Reading the interface between a nanobody and a PadR family regulator

The starting design was a 114-residue nanobody, modelled with its CDR2 loop against a PadR family transcriptional regulator from a Candidatus Bathyarchaeota archaeon. All structures and binding effects described here were predicted by computer, not measured in a laboratory.

Target sequence: MDLLILVEISRTPLISGYDIIVAFQRKFNLFISPGTVYSTLYRLERDGLIRGEERKRKRVYILTSKGEEFVRRISILQENFNFILSKILVKAR

Starting nanobody: QVQLVETGGGLVQPGGSLRLSCTASGFSIRGKAATWYRQAPGKQRELVAVILGLTGTTNYTDSVRGRFTISRDNTKNMVYLQMNSLKPEDTAVYYCNVEGVSSWGQGTQVTVSS

Backbone model:
Amino acid sequence: MDLLILVEISRTPLISGYDIIVAFQRKFNLFISPGTVYSTLYRLERDGLIRGEERKRKRVYILTSKGEEFVRRISILQENFNFILSKILVKAR
Amino acid sequence: QVQLVETGGGLVQPGGSLRLSCTASGFSIRGKAATWYRQAPGKQRELVAVILGLTGTTNYTDSVRGRFTISRDNTKNMVYLQMNSLKPEDTAVYYCNVEGVSSWGQGTQVTVSS
């Protein structure tokens, strides 16, 4: 859950929690309860990975530098895993 | 000492353009998100544009999308706001902020009037 929400915020800075819920339904056909999304957003902000800001009547989010670095490190780990897996699959034919 | 200084404001006719600059001193903006805000008389400060520190991904409030462009120059330690197709409702004092900075500059006045 954490990574999916962080990636959505990285792609669309100033996204609201409601827009995240809609994006998950549209992009992944996932229904996630609003309570789960908002509790995750609260925890991510408390941990310093995102920053929320009030804009009119809704809260919008951006990644902090810590949040951006977290997403970047996971992307590097995924690239390393994919490289190892491709070597295994080539050997297996 | 940590400081943000906004410049580039002025008086301009509707449809005109201005480029705002935000000069950071006492710290590096590299890797940090930067935001432009504006405050019209009698209103609360509102978010205008954001640029992320690592990816450089940008976004804007709806009222300025397509007209304003936020950018940065990490080597010069500066953040910019290019404002095109200016409207009277863009009249405000403009402020920048950078992740981790708790203080505000004095801002730069933008006035759009015929």

Numbering runs sequentially along each chain, not by an antibody scheme. In CDR2, binder residues G53, L54 and T55 hydrogen bonded to E68 on a target helix, while V50, L52, T57 and N59 lay around the target loop containing P13 and L14. From the binder's framework, L47 touched target L14 and Y37 hydrogen bonded to target E53. In CDR3, binder E99 met target T64 and S65.

Every mutation was in the binder, and each mutant was built on and compared with the baseline, the best design up to that point.

The first mutant was G53R+E99S. G53 had bonded through its backbone to target E68, while E99 had rested against target T64 and S65 and hydrogen bonded to the latter. With this pair, affinity was predicted to fall sharply. No reliable pose emerged. Arginine may have crowded the loop, or serine may have been too short to reach.

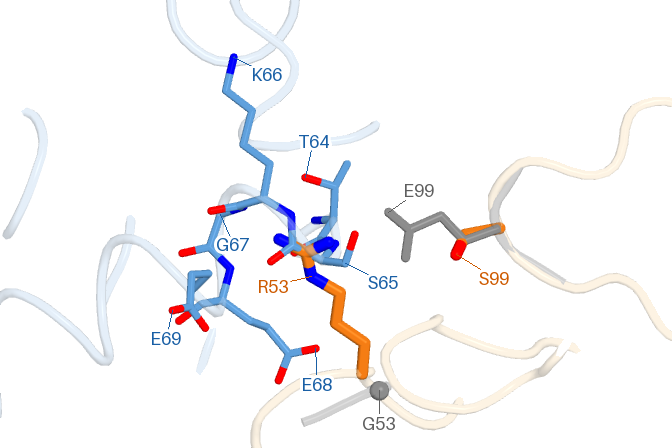
G53R+E99S overlaid on the baseline near target T64, S65 and E68, with old side chains gray, new ones orange and target residues blue. These views use one predicted model apiece and draw its polar contacts as dashes; the text goes by what most predictions agree on, which may be fewer bonds.

In L52M+T55S, the leucine being replaced had touched target S10, P13 and E68, and the threonine had hydrogen bonded to E68. The pair was a predicted improvement for binding and became the baseline. M52 gave up target S10 but reached I62 and L63, while S55 kept the bonds to E68. The longer, flexible methionine probably fitted this hydrophobic patch better, though the serine may also have contributed.

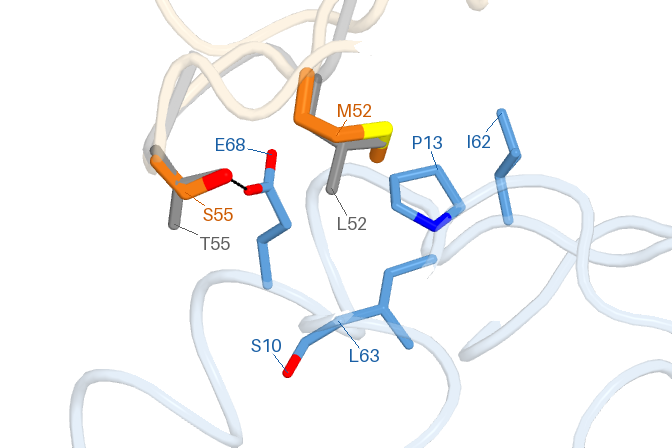
L52M+T55S with target S10, P13, I62, L63 and E68.

M52L+E99D restored the leucine and shortened the acid beside target T64 and S65. The computed verdict was unfavorable. L52 lost methionine's contacts with target I62 and L63, and D99 still bonded to S65 but no longer packed against it. New framework contacts with target R51 and E53 apparently did not make up for the shorter reach.

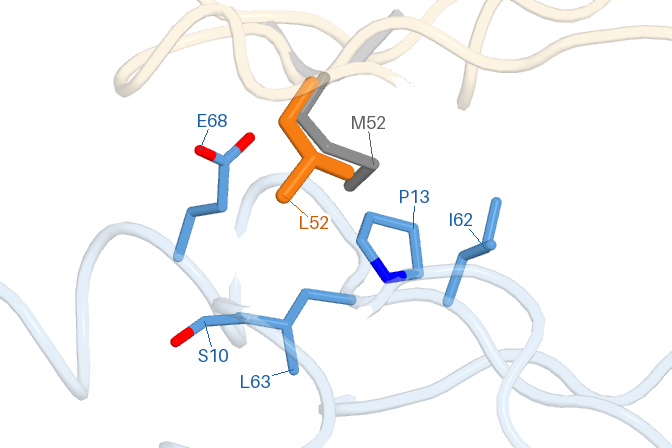
M52L with target S10, P13, I62, L63 and E68.

T57F+E99N put an aromatic ring where threonine had touched target P13, and an amide in place of the acid at target S65. Predicted affinity dropped steeply. The mutant had no dependable pose, so ring bulk and lost charge both remained possible causes.

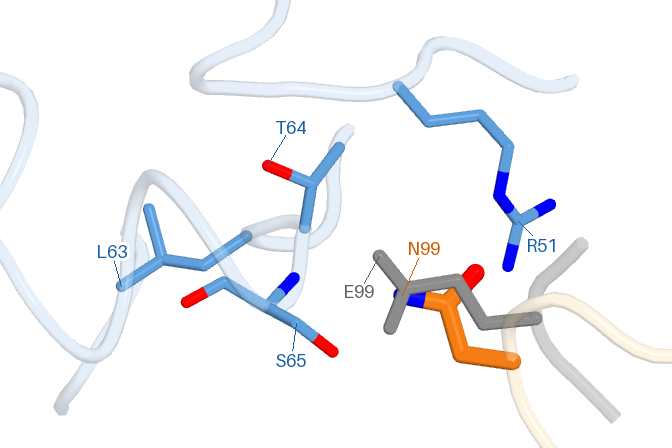
E99N near target R51, L63, T64 and S65.

L54P+N59L altered both ends of the CDR2 contact. L54 had leaned on target E68 and E69 and made a backbone bond to E68, while N59 had bonded to the backbone of target P13. This was a large predicted setback, with no convincing placement. Proline lacks a backbone NH and leucine a polar side chain, so either could have cost a hydrogen bond.

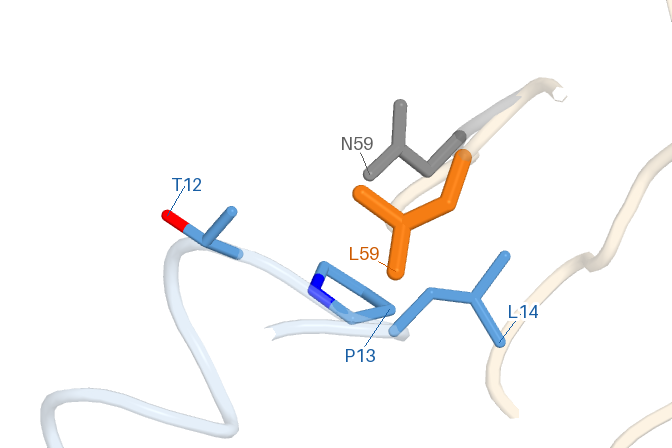
N59L overlaid on the baseline near target T12, P13 and L14.

G53P+S55D replaced residues that had both hydrogen bonded to target E68. The prediction was strongly unfavorable, and the pose uncertain. Proline may have distorted the turn, and aspartate would have brought a negative charge next to the target's glutamate.

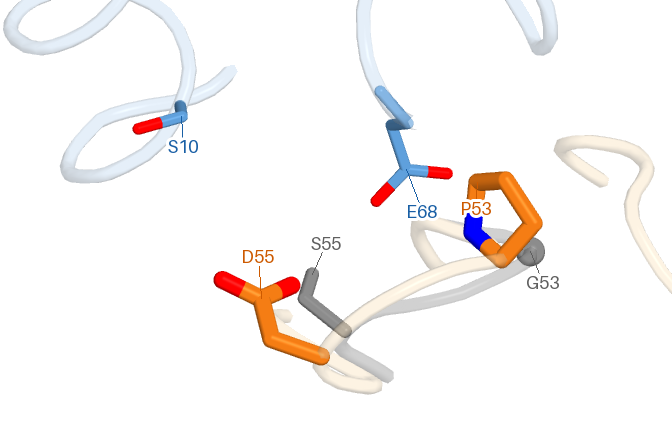
G53P+S55D overlaid on the baseline near target S10 and E68.

T35Y+L54N enlarged a CDR1 residue that had only grazed target R51 and made the leucine over target E68 and E69 polar. Affinity was expected to be much lower. With no trustworthy complex to inspect, crowding by tyrosine and lost nonpolar packing were only guesses.

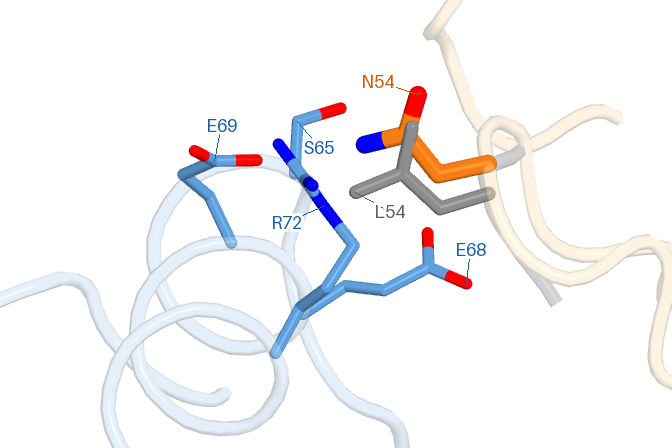
L54N near target S65, E68, E69 and R72.

G53R+L54F enlarged neighboring residues whose backbones had bonded to target E68. It registered as a major setback for predicted binding, without a settled pose. An arginine near acidic residues looks attractive on paper, but the loop may have had no room for so much bulk.

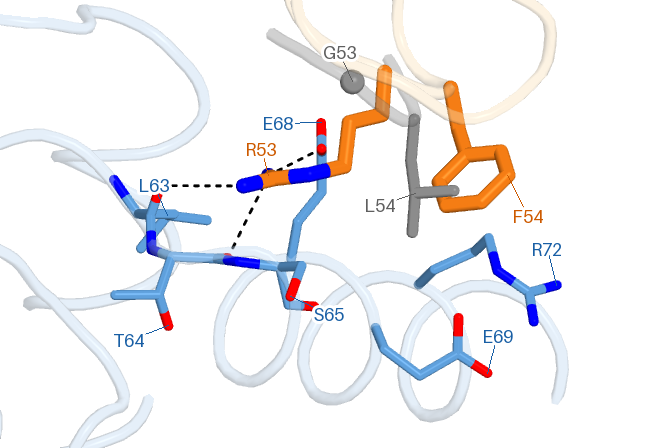
G53R+L54F near target S65, E68, E69 and R72.

G53K+L54Q offered target E68 and E69 a flexible cation and an amide at the same positions. The computed call was heavily unfavorable, and again no pose was credible. Complementary charge was not enough, perhaps because this turn depended on glycine's backbone freedom.

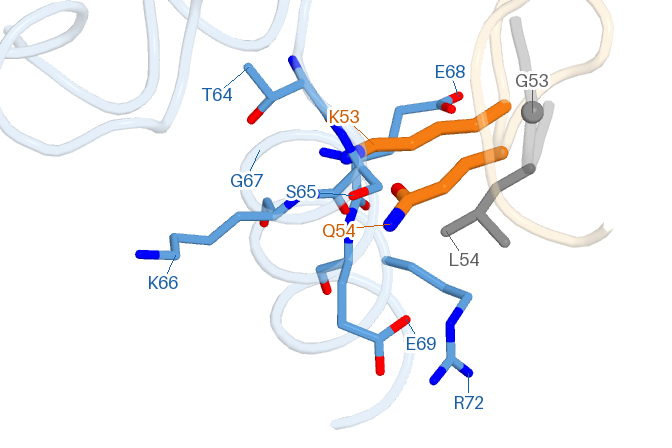
G53K+L54Q overlaid on the baseline near target S65, E68, E69 and R72.

In G31R+V50P, the CDR1 glycine had brushed target S65 and E68, and the valine had packed against target L14. Affinity was predicted to fall. R31 only skimmed S65, P50 still touched L14, and binder L47 gained contact with target E53. These contacts did little to explain the loss, though proline may have strained the strand leading into CDR2.

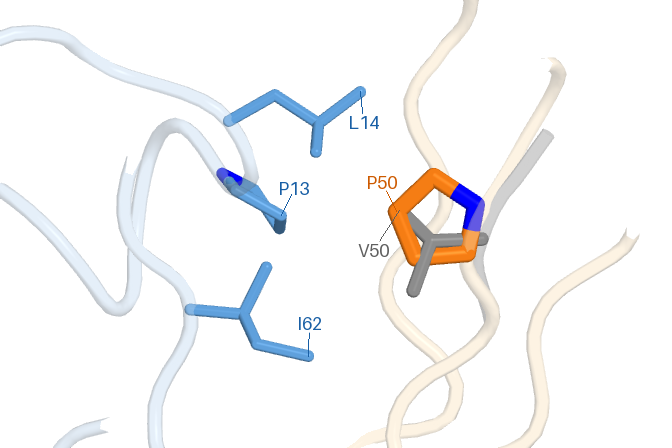
V50P with target P13, L14 and I62.

S55F+T57S exchanged the hydroxyl bonded to target E68 for a ring and trimmed the residue on target P13. In the model, this was a setback for binding. Yet F55 spread over target S10, L63, E68, V71 and R72, S57 bonded to the backbone of S10, and binder V50 reached P13. F55 kept only its backbone bond to E68, so the extra packing may not have repaid the lost hydroxyl, or the methyl removed at position 57 may have mattered.

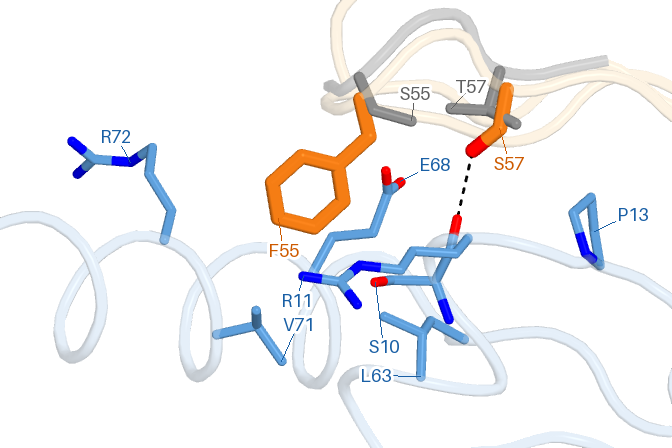
S55F+T57S with target S10, P13, L63, E68, V71 and R72.

G31Y+N59E changed the glycine lying loosely by target S65 and E68 and the asparagine bonded to target P13. The predicted effect was very unfavorable. The nanobody took a different pose, with Y31 just reaching target R26 and E59 forming salt bridges to target R55 and K58. Glutamate cannot donate a hydrogen bond to a backbone carbonyl, which may have helped dislodge the original arrangement.

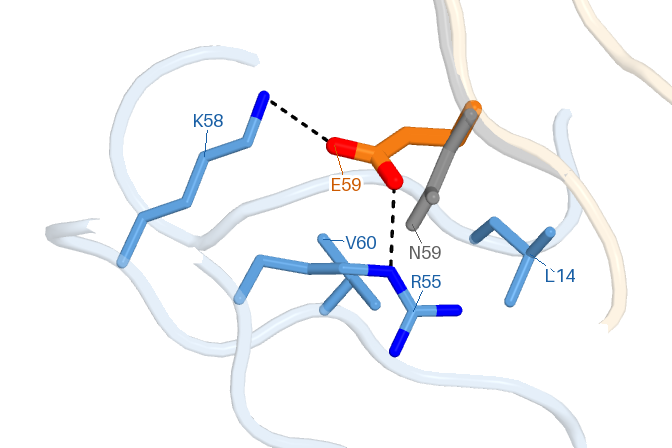
N59E, with baseline and mutant superimposed, near target L14, R55, K58 and V60.

G56L+T57V changed a glycine with no persistent target contact and the threonine resting on target P13. Predicted affinity rose, and both mutations joined the baseline. V57 still touched P13, while L56 stayed clear of the target. Valine has threonine's shape without the hydroxyl and plausibly suited the nonpolar proline ring, although an indirect effect of L56 could not be excluded.

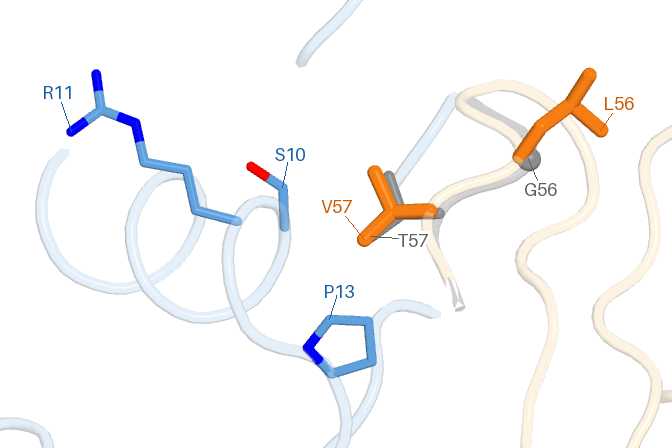
G56L+T57V with target S10, R11 and P13.

G53A+N59G added a methyl to the glycine bonded to target E68 and removed the side chain bonded to target P13. It was a severe setback for predicted binding. A53 kept its backbone bond, but G59 hardly reached target P13 or L14. Binder L47 and T61 gained contacts with target E53 and R55, respectively. Losing the asparagine was the visible damage, but alanine may also have strained the turn.

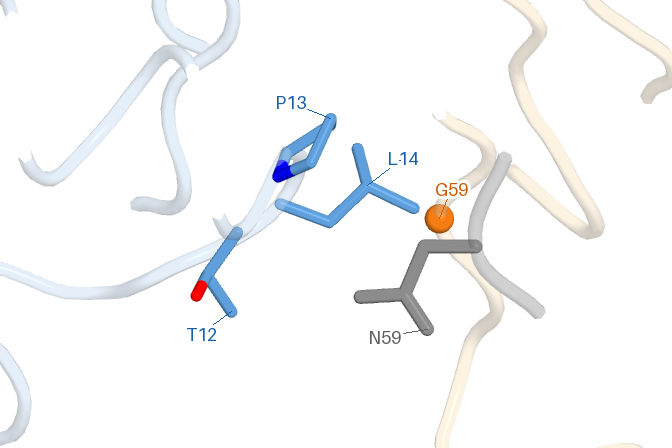
N59G with target T12, P13 and L14.

M52L+S55T returned to the starting residues at the positions touching the target's P13, I62 and L63 patch and bonding to E68. The computed verdict was markedly unfavorable. T55 preserved the hydrogen bonds, whereas L52 lost I62 and L63. This again suggested that methionine's reach mattered, without separating it from the effect of serine.

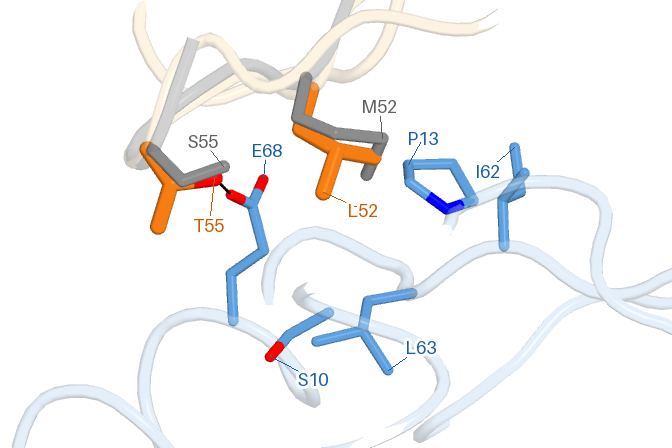
M52L+S55T with target S10, P13, I62, L63 and E68.

A33P+V57I changed a CDR1 alanine that had scarcely touched target I62 and lengthened the valine on target P13. Affinity was expected to rise, and this mutant became the baseline. P33 packed against target I62 and S65, and I57 stayed on P13. Proline may have filled a gap and stiffened CDR1, while isoleucine offered more nonpolar surface, so either could have helped.

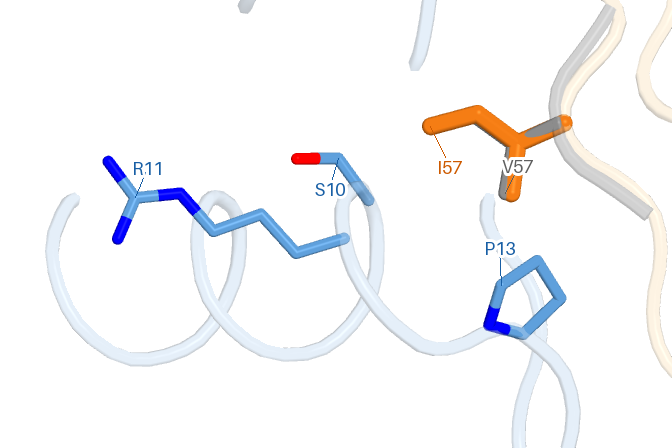
V57I with target S10, R11 and P13.

S55R+E99L replaced the polar side chains bonded to target E68 and S65. The pair was a large setback in the prediction and yielded no reliable complex. Arginine might have paired with E68 in principle, but leucine could not have reproduced glutamate's side-chain hydrogen bonding.

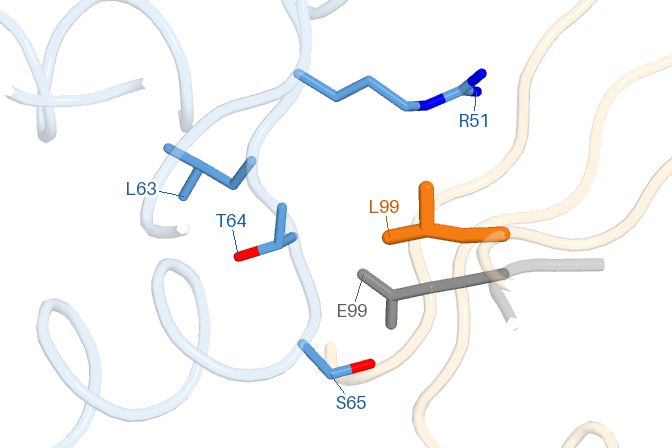
E99L near target R51, L63, T64 and S65.

S55D+E99Q put an acid at the serine facing target E68 and neutralized the glutamate facing target S65. The call on predicted binding was strongly unfavorable, with the pose unresolved. Repulsion from E68 was one plausible cause. Glutamine's weaker ability to accept hydrogen bonds was another.

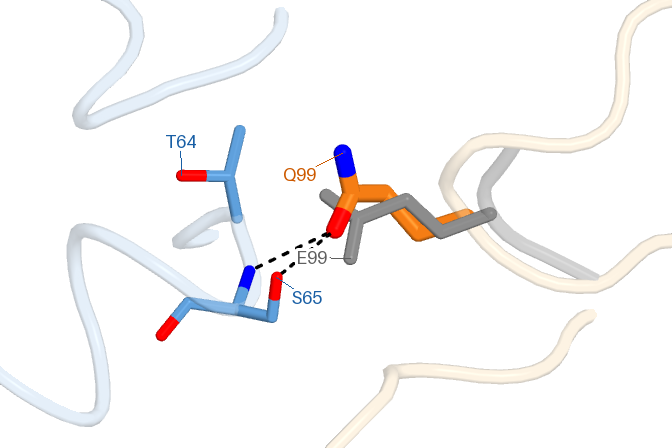
E99Q near target T64 and S65.

V50Y+G53N enlarged the valine packed against target L14 and I62 and the glycine bonded to target E68. Computed affinity fell a long way, and no placement was convincing. Tyrosine may have overfilled the space, or asparagine may have disturbed the turn.

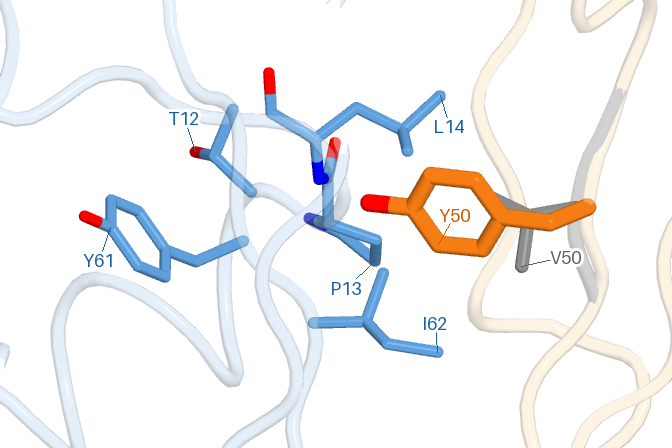
V50Y overlaid on the baseline near target P13, L14 and I62.

The best design overall carried A33P+L52M+T55S+G56L+T57I. It was predicted to bind far better than the starting nanobody, and its interface was modelled with confidence.

Final nanobody: QVQLVETGGGLVQPGGSLRLSCTASGFSIRGKPATWYRQAPGKQRELVAVIMGLSLITNYTDSVRGRFTISRDNTKNMVYLQMNSLKPEDTAVYYCNVEGVSSWGQGTQVTVSS

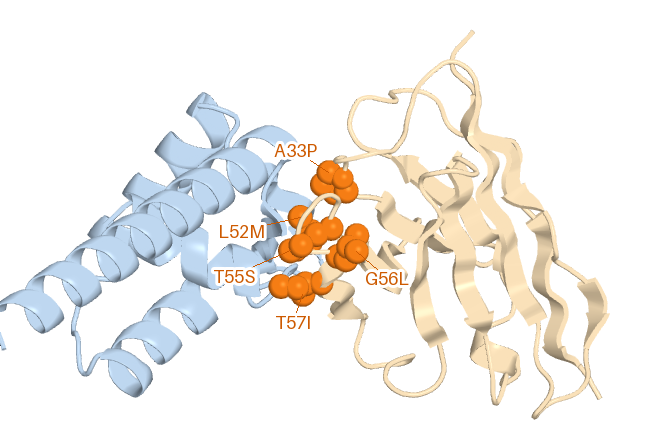
The final complex, with the target pale blue, the binder pale orange and side chains that differ from the start as orange spheres.

Since mutations always came in pairs, the lessons for single positions remain inferences. At target E68, the predictions favored backbone hydrogen bonds from binder positions 53 to 55, with glycine at 53, leucine at 54 and a small hydroxyl side chain at 55. Over target P13, L14, I62 and L63, they favored fitted nonpolar residues: proline at binder position 33, valine at 50, methionine at 52 and a branched aliphatic residue at 57. L56 came along without a lasting contact, and framework Y37 and L47 held their places untested.

The predictions also favored keeping the polar anchors, binder N59 for the backbone of target P13 and binder E99 for target S65, since every mutant that changed either scored below its baseline. They argued against replacing G53, placing charge or bulk at binder position 55, and trading an existing hydrogen bond for broader packing.